# Tuning a nanobody against TusA

The target is the sulfurtransferase TusA.

Target sequence: MSMQVAKTLDLKGLSCPLPIVKTAQAIKELASGQLIEALATDPGSVADFNAWCRSTGNELVEQTEQDGVFRFVIRKK

Starting nanobody, numbered sequentially along the chain: QVQLVESGGGLVQTGGSLRLSCAASGRTSSIYAAGWFRQAPGKEREFVSSIILSLDILFYANSVKGRFTISRDNAKNTVYLQMNSLKAEDTAVYYCAARDIQEGSVAAARYYEYWGQGTQVTVSS

Here is the predicted structure of the unmutated complex.
């Protein structure tokens, strides 16, 4: 189950891969096990976030889409 | 302006390992990202792995998670793909790709401007 997110990033309007770059920078400030939420609109973000989580071991705990906004909730490893 | 040459492909048994190399020449200082794509007979080309070079941000397709590792050697202008625990499904022509353009998904082939000729990887039992 999702926990309270420690940080929310508004990445709407940004082109890939910039949403990943900014999330990778911000997640460094979190402690292991904390959640970061990223909101993006570039559809390429789905593939990029999934592929990035595979490389880092960060867990993609939620992925939803509503009204053209993709929401990713990621647990820091 | 950039030429990419793959090497290291070949025939290997299931469970084996291979390391692919992609040597870049020409105007390589402008390359933003590099990666690997593969195409099996009768199938669409698919994303395997990529790296944003200046940031060392790595990306892997689900199908290769935990088995393949992308890396680079800046001194040699070379990107590698270490392939372990190979399966029959990994049989494909593997293409190295690179791009100067910074915008666009790193997993989408259409955003890569430079392509190698491909190297065949065949996994047999």
């Amino acid at each position: 189950m999702s926990m309270q997110v420690a940080k929310t990033l508004d990445l709407k309007g940004l082109s890939c891969p910039l949403p990943i770059v900014k999330t990778a920078q911000a997640i460094k400030e979190l402690a292991s096990g904390q959640l970061i939420e990223a909101l993006a609109t570039d559809p390429g973000s789905v593939a990029d976030f999934n592929a990035w989580c595979r490389s880092t071991g960060n867990e993609l705990v939620e992925q939803t889409e509503q009204d053209g906004v993709f929401r990713f909730v990621i647990r820091k490893k | 302006q950039v030429q990419l040459v793959e090497s290291g492909g070949g025939l290997v048994q299931t469970g084996g390992s291979l390391r692919l190399s992609c040597a870049a020449s020409g105007r390589t200082s402008s390359i933003y990202a590099a990666g690997w794509f593969r195409q099996a007979p009768g199938k669409e080309r698919e994303f395997v792995s990529s790296i944003i070079l200046s940031l060392d941000i790595l990306f892997y397709a689900n199908s290769v998670k935990g088995r393949f590792t992308i890396s680079r050697d800046n001194a040699k202008n070379t990107v590698y793909l270490q392939m372990n625990s190979l399966k029959a499904e990994d049989t494909a022509v593997y293409y190295c790709a690179a791009r100067d353009i910074q915008e666009g998904s790193v997993a989408a082939a259409r955003y890569y401007e430079y392509w190698g000729q491909g190297t065949q990887v065949t996994v047999s039992s």

All structures and binding changes here come from computer prediction, and none is measured in the lab.

## Binder Phe59 and the target's helices

Does Tyr32Ile + Phe59Arg + Ser105Arg leave the nanobody's binding unchanged?

Result: No, predicted binding falls sharply. In the starting binder, Tyr32 of CDR1 rests on target Pro17, Phe59 of CDR2 nestles among target Ile20, Asp48, Ala51 and Trp52, and Ser105 of CDR3 hydrogen-bonds to target Asp48. The variant cannot be placed reliably, and no single mutation can be blamed. The starting sequence remains the working design.

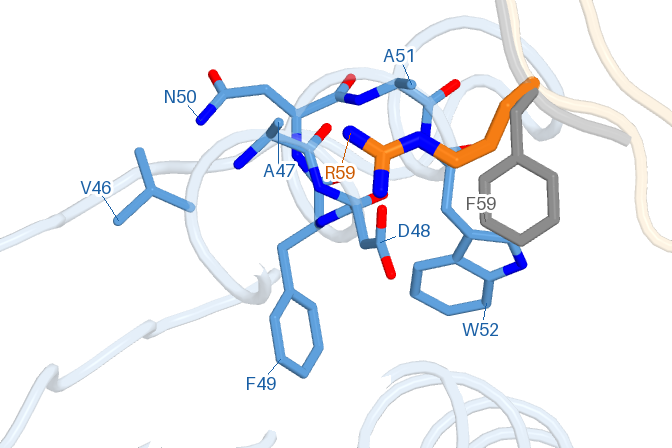
Phe59Arg overlaid on the earlier pose near target Asp48, Ala51 and Trp52, with the old side chain gray, the new one orange and target residues blue. Here and below, any dashes link polar atoms that lie close in one sampled model; the discussion ignores those that don't recur across predictions.

Briefly, what does Phe59Trp do to binding?

Result: It greatly impairs predicted binding, and no dependable complex emerges. Tryptophan is still aromatic, but its double ring may be too large for the space phenylalanine fills.

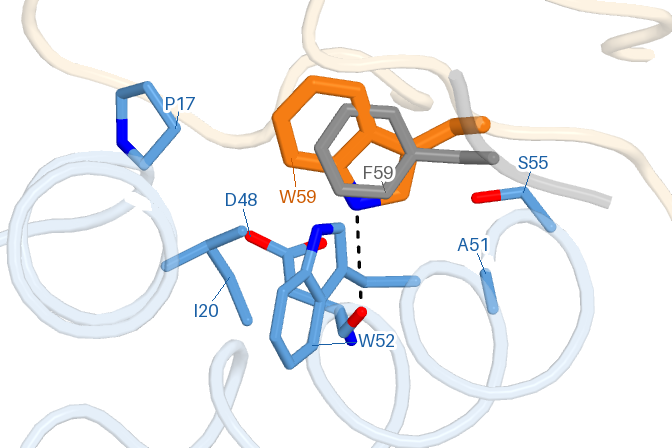
Phe59Trp among target Ile20, Ala51 and Trp52.

True or false: Phe59Val + Gly104Ile + Val106Lys would favor binding relative to the working design?

Result: False; it is predicted to strongly disfavor binding. Besides removing the ring, it alters two CDR3 residues whose backbones hydrogen-bond to the target, Gly104 to Cys16 and Val106 to Asp48. The variant's position is too uncertain to show which contacts survive.

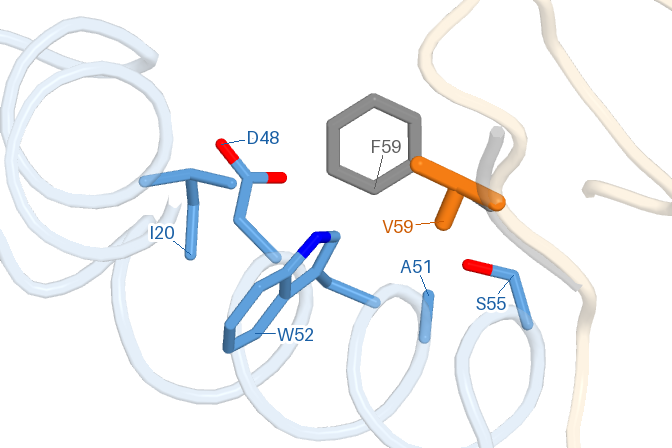
Phe59Val overlaid on the earlier pose near target Ile20 and Trp52.

Is Phe59Ile affinity-enhancing, affinity-reducing or affinity-neutral?

Result: Strongly affinity-reducing in the prediction, with no credible binding geometry. Hydrophobicity alone seems insufficient, perhaps because branched isoleucine cannot reproduce a flat ring's fit against the helices.

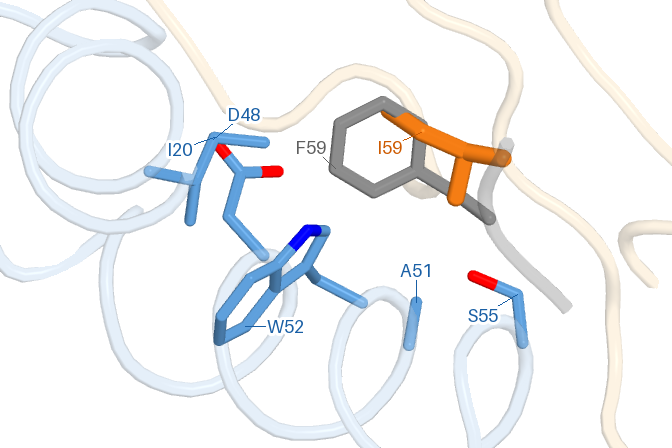
Phe59Ile among target Ile20, Ala51 and Trp52.

## Along CDR3 and CDR2

Is Ser105Asp a gain, a loss or neutral for binding?

Result: A large predicted loss, leaving the binder's placement uncertain. Serine's hydrogen-bond partner is target Asp48, which would probably repel a second carboxylate.

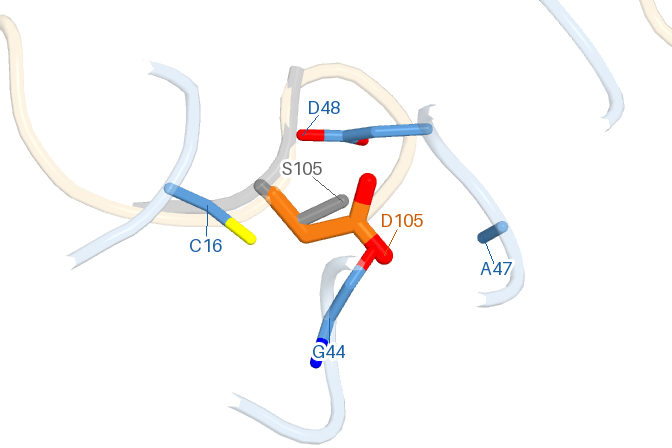
Ser105Asp overlaid on the earlier pose near target Gly44 and Asp48.

Does Gln102Arg + Glu103Tyr + Ala109Gly leave binding unchanged?

Result: No, predicted binding goes up, and this CDR3 variant becomes the working design. Glu103 lies against target Ser15, whereas tyrosine only brushes target Ser15, Cys16 and Pro17. Binder position 102 grazes that loop before and after, and 109 makes no lasting contact. These contacts do not explain the gain, which belongs to the trio as a whole.

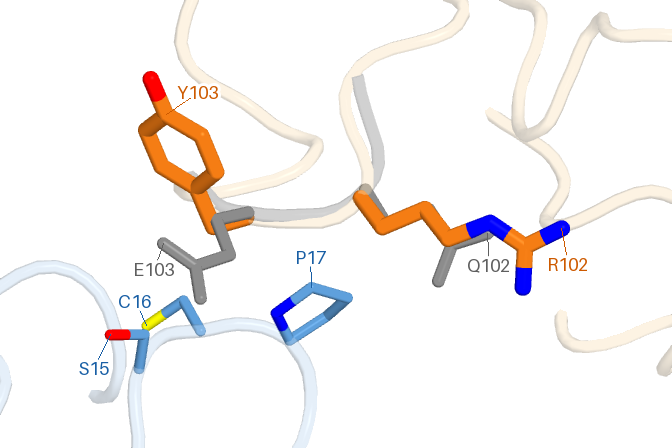
Glu103Tyr and Gln102Arg beside target Ser15, Cys16 and Pro17.

In short, how does Leu55Trp + Ile57Leu + Phe59Tyr affect binding?

Result: It severely impairs modelled binding, and no trustworthy complex forms. In the working design, Leu55 and Ile57 of CDR2 both press on target Val21. Extra bulk there or a hydroxyl on ring 59 could disturb the packing, but the effects cannot be separated.

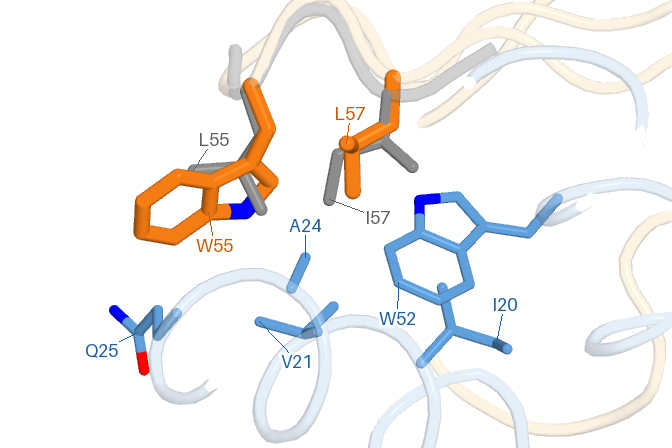
Leu55Trp and Ile57Leu overlaid on the earlier pose near target Val21 and Ala24.

True or false: Ser105Asn would favor binding?

Result: False; predicted binding is far weaker, with no reliable placement. Ser105 fits against target Gly44 while bonding to target Asp48. Since uncharged asparagine also fares badly, the site may require serine's small size and particular geometry.

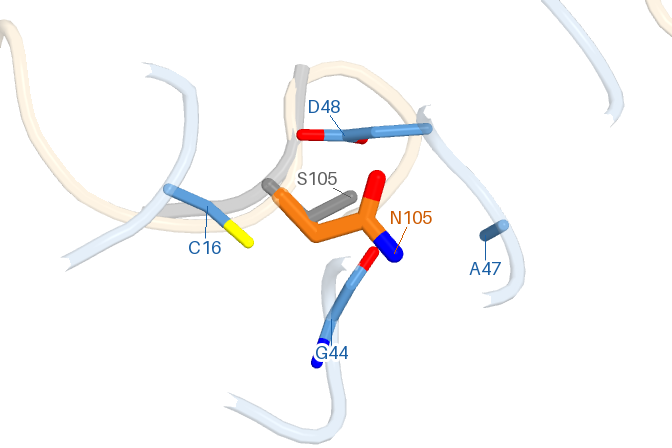
Ser105Asn overlaid on the earlier pose near target Gly44 and Asp48.

How would you categorise Arg102Lys: affinity-enhancing, affinity-reducing or affinity-neutral?

Result: Roughly affinity-neutral as computed, so arginine stays. Both positive side chains merely skim target Cys16 and Pro17, apparently leaving little to distinguish them.

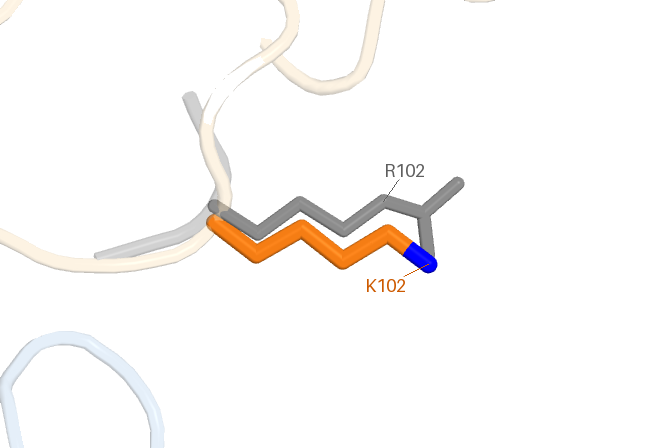
Arg102Lys, with no target residue near enough to draw.

Would you label Val106Ala a gain, a loss or neutral?

Result: A large predicted loss. The backbone hydrogen bond to target Asp48 survives, and binder Phe59 gains contact with that residue, but alanine no longer covers target Pro17. Valine's nonpolar contact with the proline ring therefore appears important.

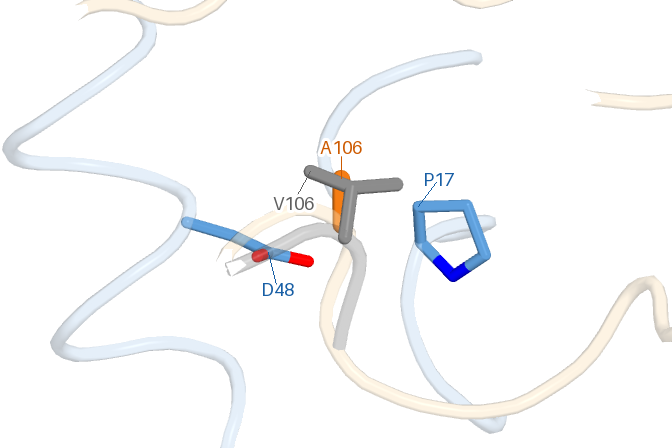
Val106Ala beside target Pro17 and Asp48.

Is binding unchanged by Leu55His + Arg102Tyr + Ser105Phe?

Result: No, predicted binding drops steeply, and the new contacts cannot be read with confidence. Leu55 ordinarily meets target Val21, while Arg102 is peripheral. Replacing Ser105 with a ring beside target Gly44 and Asp48 is a plausible cause, given the single mutations there, though this variant does not isolate it.

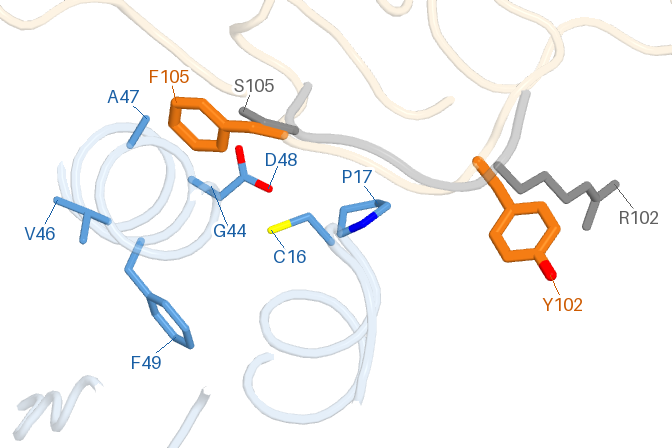
Ser105Phe and Arg102Tyr overlaid on the earlier pose near target Cys16, Gly44 and Asp48.

Briefly, what does Leu58Gln do to binding?

Result: It impairs predicted binding. This CDR2 position hydrogen-bonds to target Ser55 through its backbone, and the more polar glutamine keeps that bond, so the contacts leave the decline unexplained.

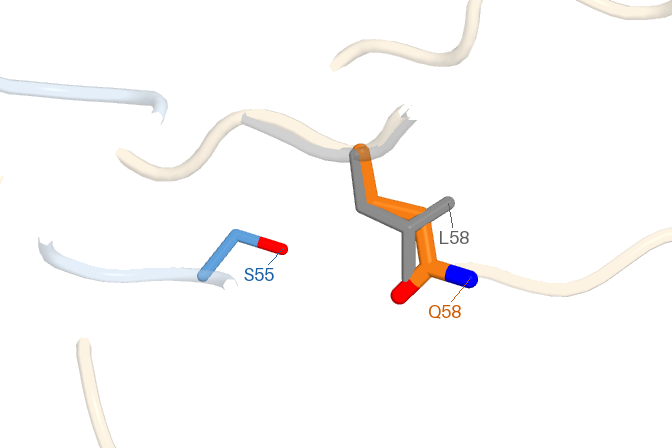
Leu58Gln beside target Ser55.

## Around target Ala47, Val21 and Pro17

True or false: Ala107Val would favor binding?

Result: True, according to the prediction, and Val107 joins the working design. In CDR3, alanine scarcely reaches target Ala47 and Asp48, whereas valine settles against Ala47. Its added methyl groups probably close a small gap at the helix surface.

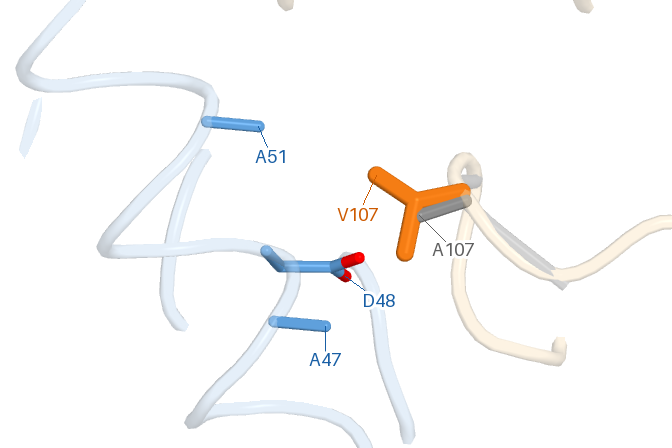
Ala107Val beside target Ala47, Asp48 and Ala51.

Does Leu55Tyr count as affinity-enhancing, affinity-reducing or affinity-neutral?

Result: About neutral for predicted affinity, so leucine stays. Either side chain leans on target Val21, suggesting that a tyrosine ring can supply the same kind of nonpolar contact.

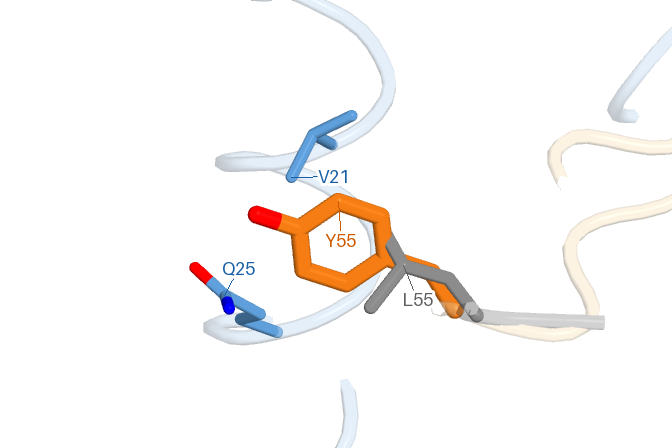
Leu55Tyr beside target Val21 and Gln25.

With Val107 now present, is Arg102Lys a gain, a loss or neutral?

Result: Again about neutral in the prediction. Lysine, like arginine, makes only glancing contact with target Cys16 and Pro17, and it is not adopted.

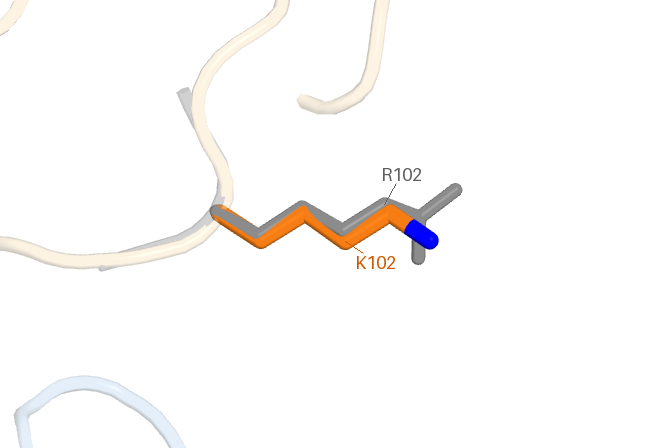
Arg102Lys, with no target residue close enough to show.

Does Gly104Asp leave binding unchanged?

Result: No, computed binding goes far down. The backbone-to-backbone hydrogen bond with target Cys16 persists, but the new carboxylate lies near target Asp42. Repulsion between these negative charges is a likely cost.

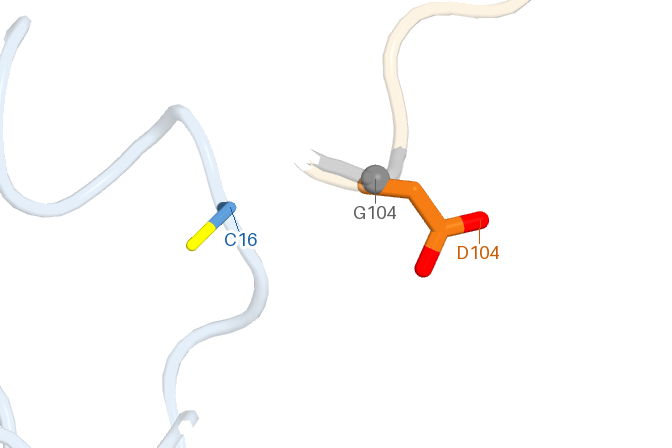
Gly104Asp beside target Cys16.

In brief, how does Ile52Leu affect binding?

Result: It improves predicted binding, and Leu52 enters the working design. Both isomers rest on target Pro17 from CDR2. Moving the branch farther from the backbone may ease the fit, although the contacts show no difference.

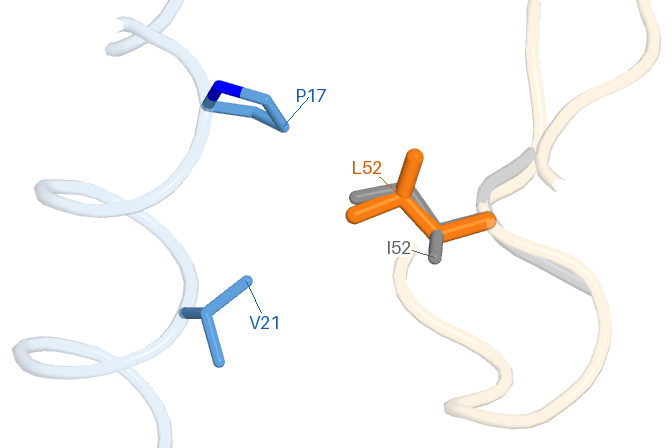
Ile52Leu beside target Pro17 and Val21.

True or false: Leu52Phe + Leu58Ile + Val106Ile would favor binding?

Result: False; it strongly disfavors modelled binding. Phe52 reaches target Val21 as well as Pro17, and Ile58 adds packing against target Ser55. However, Ile106 leans on target Asp48 instead of Pro17, and binder Tyr60 loses its packing against target Arg54. The backbone bonds at 58 and 106 remain. Leaving the proline echoes Val106Ala, but any of these mutations could contribute.

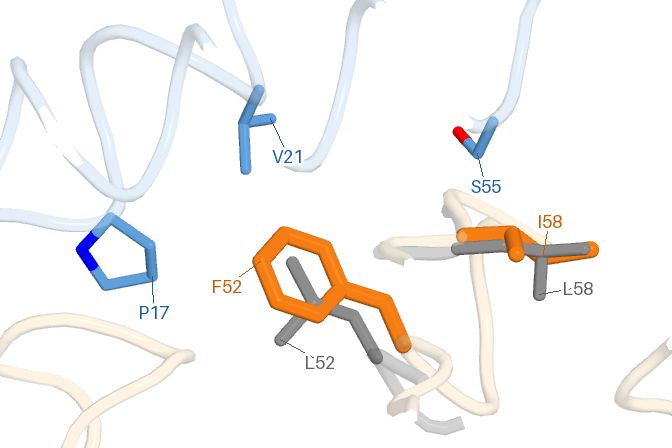
Leu58Ile and Leu52Phe near target Pro17, Val21 and Ser55.

Is Val107Leu a gain, a loss or neutral?

Result: A predicted loss, so valine stays. Leucine keeps the contact with target Ala47 and extends to target Ala51. Touching more need not mean fitting better, and valine's intermediate size seems to suit this spot.

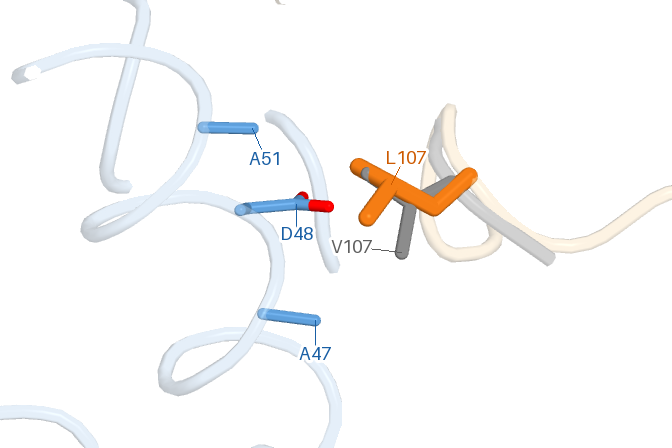
Val107Leu beside target Ala47, Asp48 and Ala51.

## The whole interface

The best design carries Ile52Leu + Gln102Arg + Glu103Tyr + Ala107Val + Ala109Gly. It is predicted to bind far better than the starting nanobody, with a confidently modelled interface.

Final sequence: QVQLVESGGGLVQTGGSLRLSCAASGRTSSIYAAGWFRQAPGKEREFVSSILLSLDILFYANSVKGRFTISRDNAKNTVYLQMNSLKAEDTAVYYCAARDIRYGSVVAGRYYEYWGQGTQVTVSS

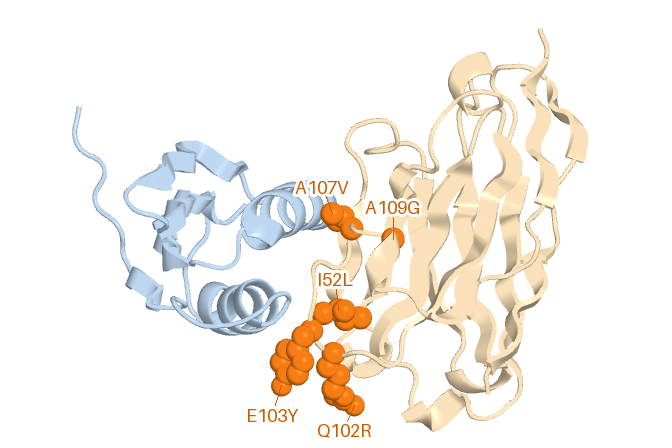
The final complex, with the target pale blue, the binder pale orange and side chains that differ from the start as orange spheres.

The predictions favor closely fitted nonpolar side chains on the binder: phenylalanine at 59 against target Ile20, Ala51 and Trp52, leucine at 52 and valine at 106 on target Pro17, and valine at 107 on target Ala47. Binder Ile57 covers target Val21 and Ala24, while position 55 accepts leucine or tyrosine.

Among the hydrogen-bonding positions, they favor serine at 105 for target Asp48, with glycine at 104 and leucine at 58 offering their backbones to target Cys16 and Ser55. Binder Arg102, Tyr103 and Gly109 help as a group. Tyr32 adds contact with target Pro17, and the framework residues Tyr60, Asn62 and Lys65 gather around target Arg54, though their individual preferences are untested.

The predictions discourage replacing Phe59, enlarging Ser105, shrinking Val106, lengthening Val107, or placing a negative charge at binder position 104 or 105, near the target's Asp42 and Asp48.